Editing a minibinder against a Nocardia solute-binding protein

The target is a solute-binding protein family 3/N-terminal domain-containing protein from Nocardia.

Target sequence: MQFRVPISLAAAALALGLTAATAHADTTRLLTVRAAGTLRVCTTGDYPPYTVREADGSYRGIDITLATELAATLGVSPQWVPVTWAALTEDFAARCDIAVGGISDTAARRQTVDFSVPLSTDGKTPVSRRADGDAYATVEQINRPGVRVIVNRGGTNEAFARANFPAADLTLWPDNLTIYDEIEQGRADVFVTDSAEGRYRQQTHPTLRVLHPDAPFDSFTKAYALPRGDAPFAAVVNTWLAVQSRTGHVERLTEDWIGAQ

Starting binder sequence: MSKNEQRDKKYRELLKDIYEGLKKFYFKTKDEKLKEKAKEAMKEMKKLIEKYKDSEIDTKEFFDDLVDFGSDFNEFQLIVMKKLVEKLSQ

Predicted structure:
Amino acid sequence: MQFRVPISLAAAALALGLTAATAHADTTRLLTVRAAGTLRVCTTGDYPPYTVREADGSYRGIDITLATELAATLGVSPQWVPVTWAALTEDFAARCDIAVGGISDTAARRQTVDFSVPLSTDGKTPVSRRADGDAYATVEQINRPGVRVIVNRGGTNEAFARANFPAADLTLWPDNLTIYDEIEQGRADVFVTDSAEGRYRQQTHPTLRVLHPDAPFDSFTKAYALPRGDAPFAAVVNTWLAVQSRTGHVERLTEDWIGAQ
Amino acid sequence: MSKNEQRDKKYRELLKDIYEGLKKFYFKTKDEKLKEKAKEAMKEMKKLIEKYKDSEIDTKEFFDDLVDFGSDFNEFQLIVMKKLVEKLSQ
């Protein structure tokens, strides 16, 4: 299907795009970040083990630690910019120098942002009550009338649930952190999320478990979101992240949060 | 000099700065395995210097080459990182 844009609007968009690309080619985000003394790090803060905003406003998690160290390496301070999953990519250019926190590298997101080298590979798996055993282990078992699927709004978990569980009773839950209480208390049955979050949550919620975390329903990479078309800035971030991966630093941080995998 | 010519001059200087960093590492390191690897890395960097010496530089290709350079050895990637930050912050 071909999309047609009015000539005046398309010409304006193309001219702005060419101007923006030329400006980005000549003025890298690295220069802007260094001049400002801050690295604007967009993050949701609701997705352990990667990103958690505490009640006192502080942040922690695998990607928070890494982004703090990156900022220090660049000689600047991190500035945490709260974002929602739904707005993550649309507001990126205005609000973010990078975005971090368990972000799946998807074709849809690449329409508006670039991504770093992969930090990890993950996939969607169910989290349910231990007492239910394997009742919610497969897509077919979950995708039935009367199965109560709970999911956070606006990200890949919602997209996955809508695509795979149209027959189930889907609830969009506003607070990713309290979703697990709903399952524990019997108000929902299953949450399908990244295996890393499931592994984290079964440590802190003994009545829950992640099902088949070594054999998830799908496979995707986690990476940092980067400004499109800024090869110099991407090279700095990617070189730094590659060192952290190669030295085992990313693996050790992950083990600290969810145990050896 | 045009903005692209000024940019390309800066990128060529970056490659030479990295080469000098590798050379300094080569003479200072006491680890004979790393010393041999530094010598190999200097040869590889000379190839990149030659590749980009005269032609208009494609920015994506140039930085893809830099990310790939020394990817087997953290010491060399840290030299690249340091020179990238220094040169591109000017």
């Amino acid at each position: 299907m071909q999309f047609r844009v009015p000539i005046s609007l398309a010409a304006a968009a193309l001219a702005l795009g060419l101007t923006a690309a030329t400006a980005h080619a000549d003025t890298t985000r690295l220069l802007t970040v260094r001049a400002a003394g801050t690295l604007r790090v967009c993050t949701t803060g609701d997705y352990p083990p990667y990103t958690v905003r505490e009640a006192d406003g502080s942040y922690r998690g695998i990607d928070i630690t890494l982004a703090t160290e990156l900022a220090a390496t660049l000689g600047v301070s991190p500035q945490w910019v709260p974002v929602t999953w739904a707005a993550l990519t649309e507001d990126f250019a205005a609000r973010c120098d990078i975005a971090v926190g368990g972000i799946s590298d998807t074709a849809a997101r690449r329409q508006t942002v670039d991504f770093s080298v992969p930090l990890s590979t993950d996939g969607k798996t169910p989290v349910s009550r231990r007492a239910d055993g394997d009742a919610y282990a497969t897509v077919e078992q979950i995708n039935r009338p009367g199965v109560r699927v709970i999911v956070n709004r606006g990200g890949t978990n919602e997209a996955f649930a809508r695509a795979n569980f149209p027959a189930a009773d889907l609830t969009l839950w506003p607070d990713n952190l309290t979703i697990y209480d709903e399952i524990e208390q019997g108000r929902a049955d299953v949450f399908v999320t990244d295996s890393a979050e499931g592994r984290y949550r079964q440590q802190t919620h003994p009545t829950l478990r992640v099902l088949h975390p070594d054999a998830p329903f799908d496979s995707f990479t986690k990476a940092y979101a980067l400004p499109r078309g800024d090869a110099p800035f991407a090279a700095v971030v990617n070189t730094w992240l590659a060192v952290q991966s190669r030295t085992g630093h990313v693996e050790r941080l992950t083990e600290d949060w969810i145990g050896a995998q | 000099m045009s903005k692209n010519e000024q940019r390309d001059k800066k990128y060529r200087e970056l490659l030479k700065d990295i080469y000098e960093g590798l050379k300094k590492f080569y003479f200072k390191t006491k680890d004979e395995k790393l010393k041999e690897k530094a010598k190999e890395a200097m040869k590889e960097m000379k190839k990149l210097i030659e590749k980009y010496k005269d032609s208009e530089i494609d920015t994506k290709e140039f930085f893809d080459d830099l990310v790939d350079f020394g990817s087997d050895f953290n010491e060399f990637q840290l030299i690249v990182m340091k020179k990238l930050v220094e040169k591109l912050s000017q």

Nothing here was measured in an experiment: all structures and effects on binding are computational predictions.

The first mutant combines T59F, in binder helix 3, with M81V, in helix 4. In the parent sequence, meaning the best design so far, T59 only grazes target A231 and P232, while M81 rests against target T73, V236 and W240. The mutant ranks worse. Neither new residue keeps a steady contact, the binder shifts, and its S89 loses a hydrogen bond to target R34. Valine probably lacks methionine's reach into this largely hydrophobic patch, though T59F may also contribute.

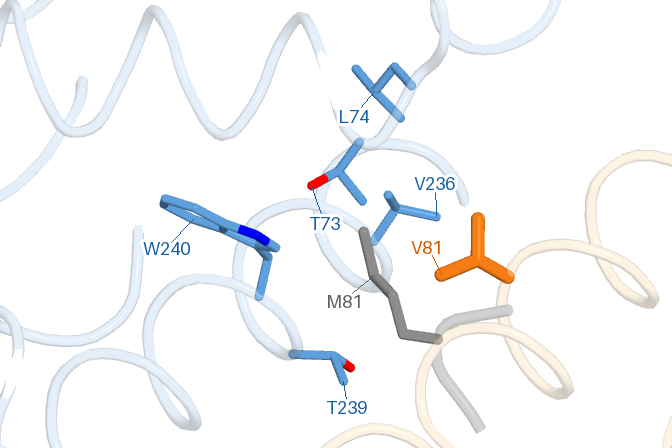
M81V near target T73, V236 and W240, with the old side chain in gray, the new one in orange and target residues in blue. These views use one predicted model apiece and draw its polar contacts as dashes; the text follows the consensus of the predictions, so the two can differ.

L88K and S89G alter the end of helix 4, where L88 lies against target L30 and P232 and S89 hydrogen-bonds to target R34. The pair is predicted to be strongly deleterious. The binder cannot be placed reliably, plausibly because lysine brings charge to a nonpolar surface while glycine removes a hydroxyl and loosens the helix.

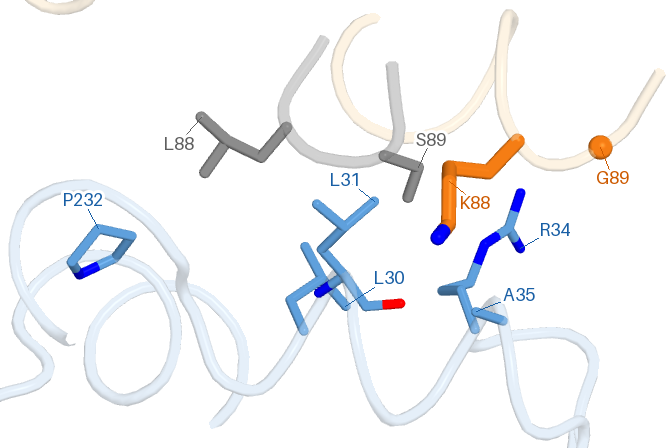
L88K and S89G, overlaid on the parent pose, near target L30, R34 and P232.

S71Y edits a helix 3 residue with a backbone hydrogen bond to target R246, and L78V edits a helix 4 residue that brushes target V243. This mutant ranks about level with the parent sequence, which is retained. Y71 keeps the bond, as expected if it does not rely on the serine side chain, and V78 gives up only a marginal contact.

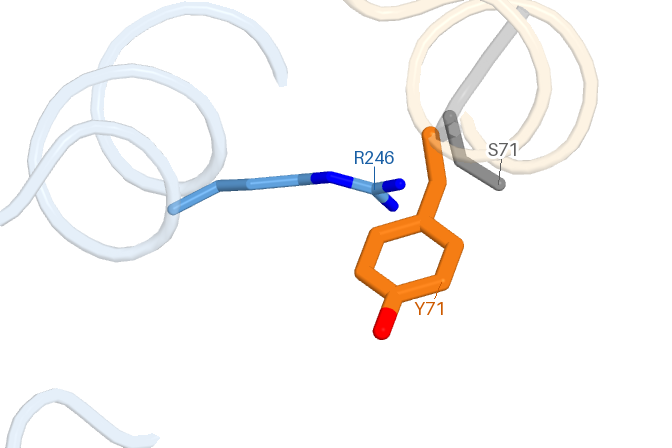
S71Y beside target R246.

M81V is next paired with V85M, one helical turn along. The original M81 touches target T73, V236 and W240, and V85 touches target R34. The combination is predicted to be neutral and is not carried forward. V81 only skims the surface, but M85 reaches target R34, L74 and V236 and makes a backbone hydrogen bond with R34. The longer side chain at 85 may make up for packing lost at 81.

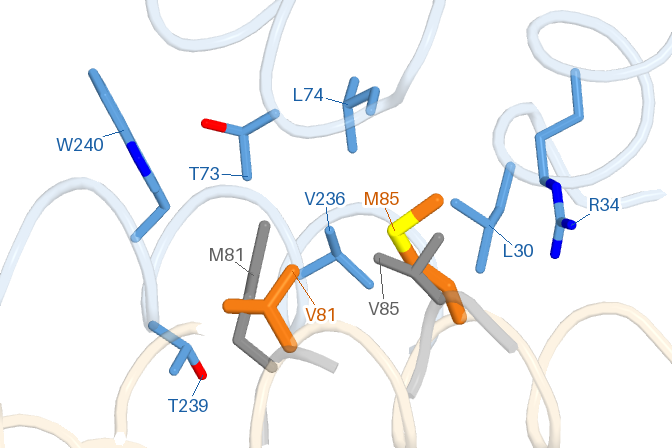
V85M and M81V near target R34, T73, L74, V236 and W240.

L84R replaces a helix 4 leucine that sits against target V236, while Q90W replaces the binder's terminal residue, which scarcely meets target L31. The mutant ranks far worse. No dependable binding mode emerges. A charged arginine facing a hydrophobic valine is the likelier problem, but the bulky tryptophan is not tested separately.

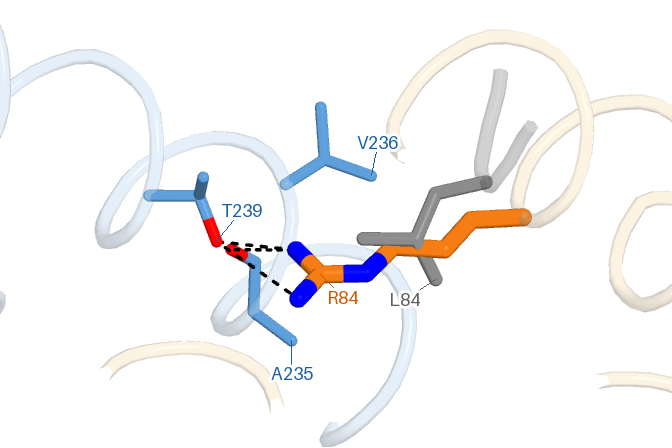
L84R near target A235, V236 and T239.

K3V changes a helix 1 residue that contacts target D26. It comes with N74L, in the loop between helices 3 and 4, where asparagine meets target V243, R246 and T247. Their predicted effect is neutral, so the parent sequence stays. V3 hardly reaches target D26, and L74 keeps only target R246, suggesting that the lost contacts are dispensable or offset.

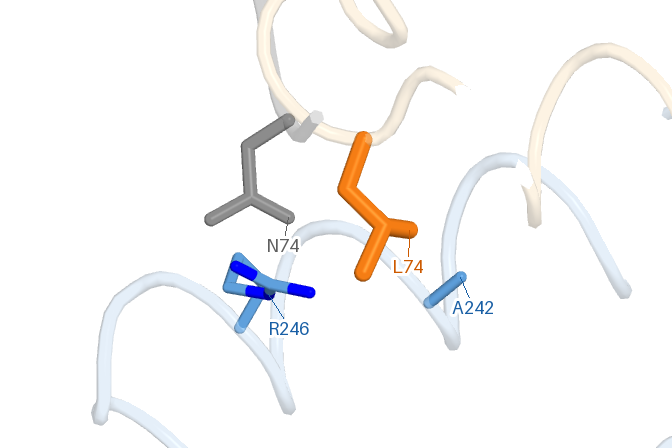
N74L near target A242 and R246, with the parent binder overlaid on the new pose.

Another mutant carries T59S and N74K. T59 lies at the fringe of target A231 and P232, and N74 contacts target V243, R246 and T247. These edits are predicted to be deleterious. S59 grazes target A231, and K74 touches only target T247. Since leucine at 74 also sheds contacts without an evident penalty, the cause may be lysine's positive charge near target R246, although T59S cannot be excluded.

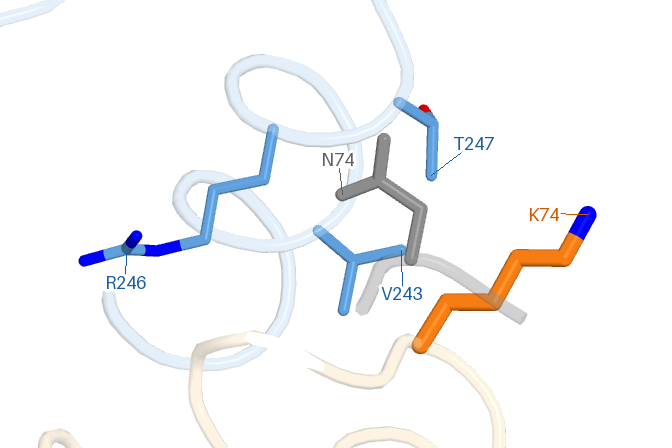
N74K near target V243, R246 and T247.

F63V and L88I edit two residues that share target P232. From helix 3, F63 also covers target A231 and A235, while L88 also meets target L30. The result ranks far below the parent sequence, and its placement is too uncertain to assign contacts. Valine probably cannot cover the surface an aromatic ring does, and isoleucine, which branches closer to the backbone, may fit differently from leucine.

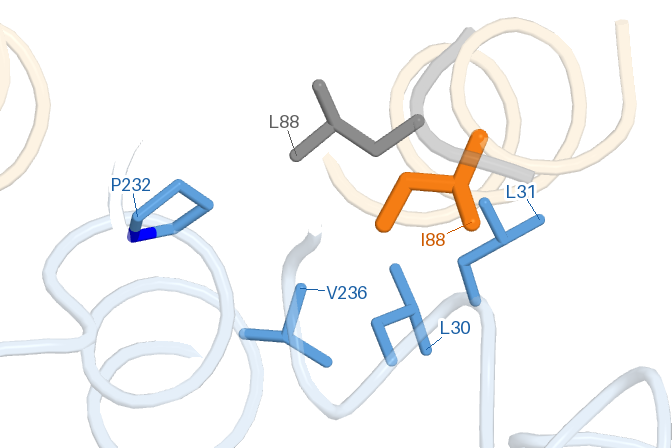
L88I, overlaid on the parent pose, near target L30, L31, P232 and V236.

Q77L and L88Q fall at opposite ends of helix 4, where Q77 leans on target V243 and L88 on target L30 and P232. Together they are predicted to be strongly deleterious, leaving no trustworthy model of the complex. A polar amide at 88 would suit its nonpolar neighbors poorly, though Q77L may share responsibility.

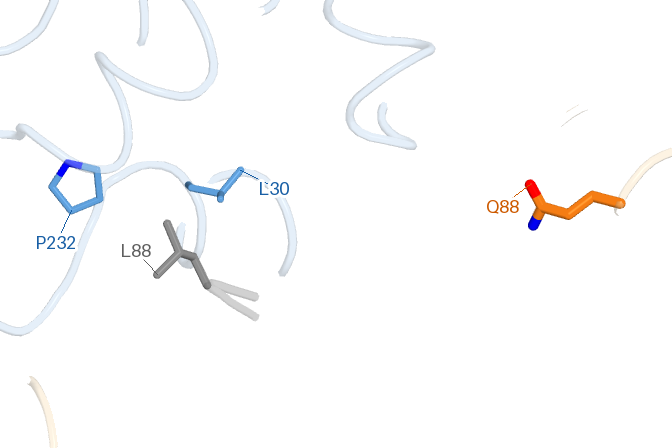
L88Q, overlaid on the parent pose, near target L30 and P232.

R7K changes a helix 1 residue with no lasting target contact, and L88H changes the leucine against target L30 and P232. This mutant ranks far worse, with no reliable bound arrangement. Because R7K is conservative, the more polar, rigid histidine is the likely cause. All four mutants lacking L88 fare badly, which points to a need for leucine's shape and hydrophobicity, although each carries a second edit.

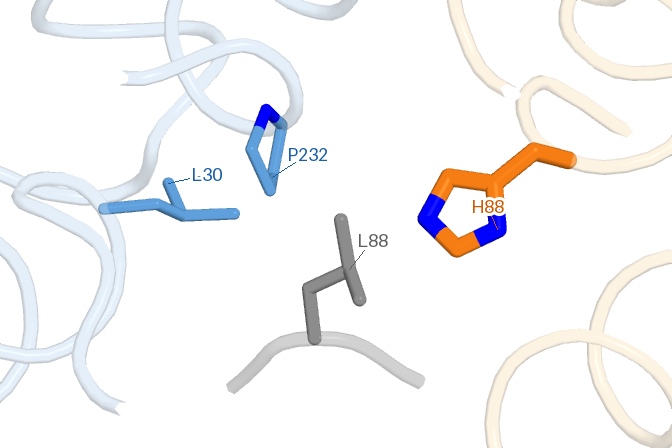
L88H, overlaid on the parent pose, near target L30 and P232.

F27K, in helix 1, is combined with S89Q. F27 has no steady contact with the target, and S89 hydrogen-bonds to target R34. The mutant ranks far better and becomes the parent sequence. Q89 keeps the bond and also lies against target L30. Elsewhere, binder D72 forms a salt bridge with target R246, and binder V67 and M81 reach target T239, while binder F63, V67 and L84 lose target P232, A235 and V236, respectively. Glutamine's extra length plausibly lets it pack and hydrogen-bond at once. F27K could also help indirectly, so neither edit earns the credit alone.

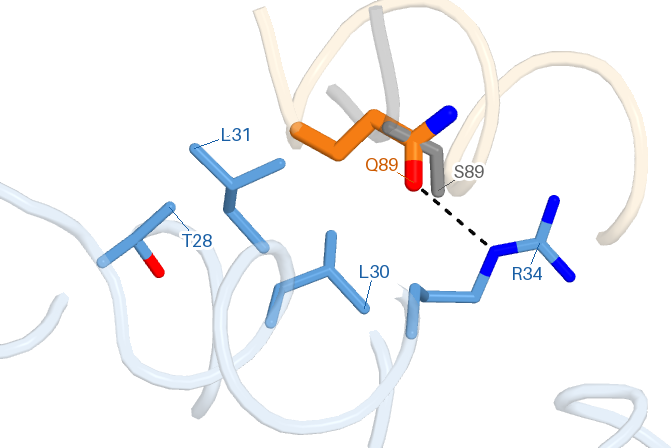
S89Q near target T28, L30, L31 and R34.

On this parent sequence, L84F and Q89E are tried together. L84 now touches target T239, and Q89 engages target L30 and R34. The pair is predicted to be strongly deleterious. Yet F84 contacts target P232, A235 and V236, and E89 touches target L31 and forms a salt bridge with target R34. These contacts do not explain the result. Crowding by the ring or the cost of partly burying a charge is possible, and a richer set of contacts need not mean stronger predicted binding.

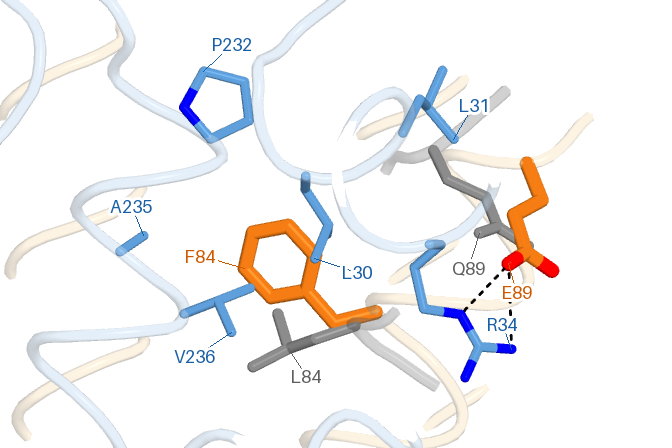
Q89E and L84F near target L31, R34, P232, A235 and V236, with the parent binder overlaid on the new pose.

V67K replaces a helix 3 valine resting on target N238 and T239, and Q77M replaces the glutamine against target V243. The mutant ranks far worse than the parent sequence, and its position on the target is unresolved. A long, charged lysine may not fit where the compact valine sits. However, both mutants that replace Q77 do poorly, so that glutamine may matter too.

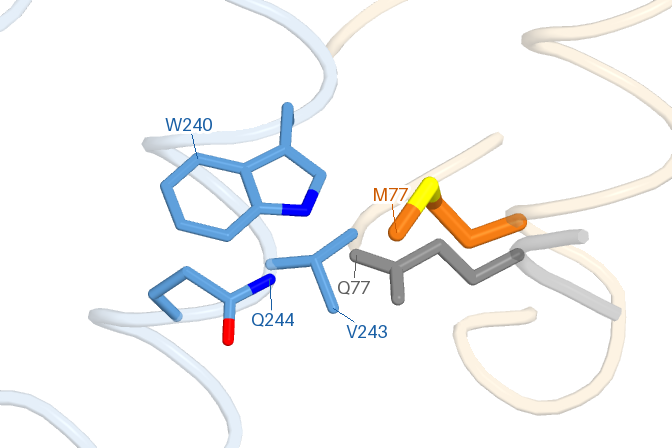
Q77M, overlaid on the parent pose, near target W240, V243 and Q244.

V85A and Q89L both edit neighbors of target R34. V85 packs against it and target V236, while Q89 hydrogen-bonds to it and touches target L30. The predicted effect is strongly deleterious, with no well-defined complex. Alanine offers less packing surface and leucine's side chain cannot hydrogen-bond, so the end of helix 4 may lose two supports together.

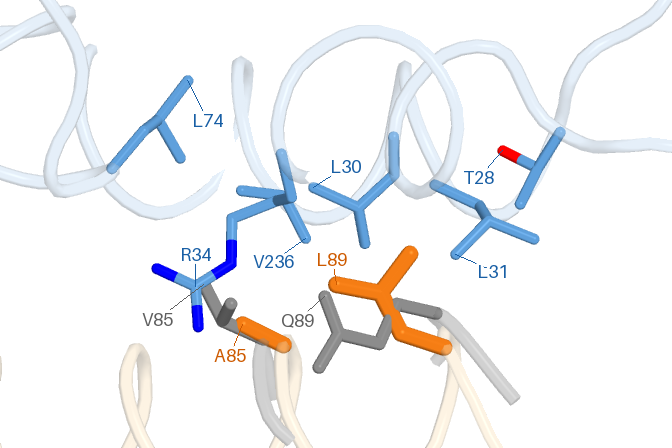
Q89L and V85A, overlaid on the parent pose, near target L30, R34 and V236.

K16E reverses the charge of a helix 1 residue that makes no sustained target contact, and V80I enlarges a helix 4 residue that just brushes target T239. The pair is predicted to be beneficial, and both edits are kept. E16 still has no steady contact and I80 still only brushes target T239, so the contacts leave the gain unexplained. Subtle changes in the binder's own packing or charge are possible reasons.

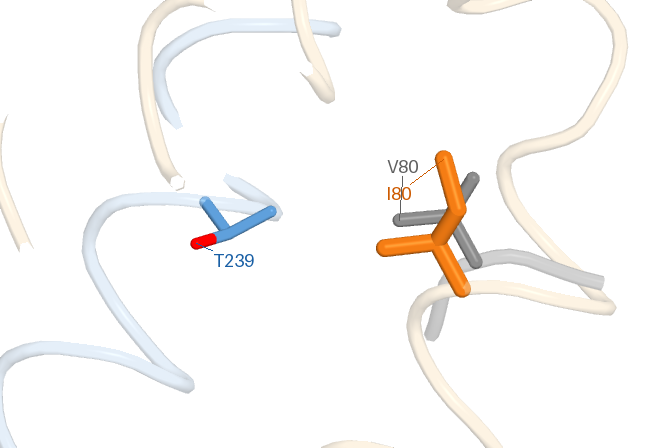
V80I beside target T239.

The best design overall carries K16E, F27K, V80I and S89Q. It ranks far better than the starting binder, and its interface is predicted with confidence.

Final binder sequence: MSKNEQRDKKYRELLEDIYEGLKKFYKKTKDEKLKEKAKEAMKEMKKLIEKYKDSEIDTKEFFDDLVDFGSDFNEFQLIIMKKLVEKLQQ

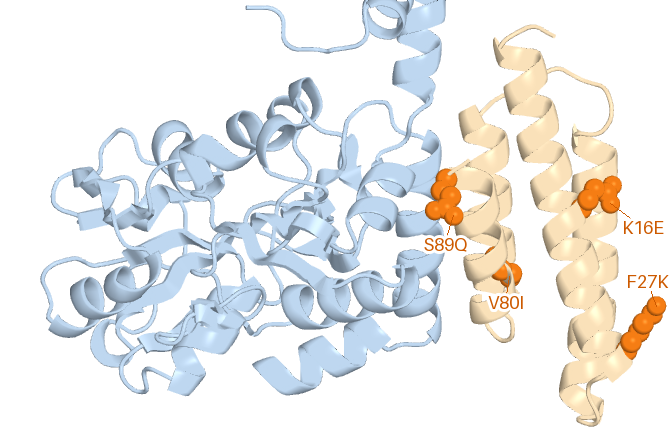
The final complex, with the target in pale blue, the binder in pale orange and the side chains changed by K16E, F27K, V80I and S89Q as orange spheres.

For this target, the predictions favor a hydrophobic face on binder helices 3 and 4. It includes an aromatic F63 over target A231 and A235, a compact V67 against target N238 and T239, and a long, flexible M81 reaching target T73, V236, T239 and W240. Along helix 4, L84 meets target T239, V85 meets target R34 and V236, and L88, the most consistently implicated residue, meets target P232. A shorter side chain at 81 appears tolerable when methionine occupies 85.

Around that face, the predictions favor polar residues that engage the target's arginines. An uncharged Q89 hydrogen-bonds to target R34 while packing against target L30 and L31. Binder S71 and D72 give target R246 a hydrogen bond and a salt bridge, and binder N74 and Q77 lie against target V243. Tyrosine at 71 and leucine at 74 appear acceptable.

The predictions disfavor replacing binder L88 or Q77, shrinking F63 or V85, placing positive charge at 67, 74 or 84, putting an aromatic ring at 84, and using glycine, glutamate or leucine at 89. Each of these cautions is inferred from paired edits, so none isolates the effect of a single residue.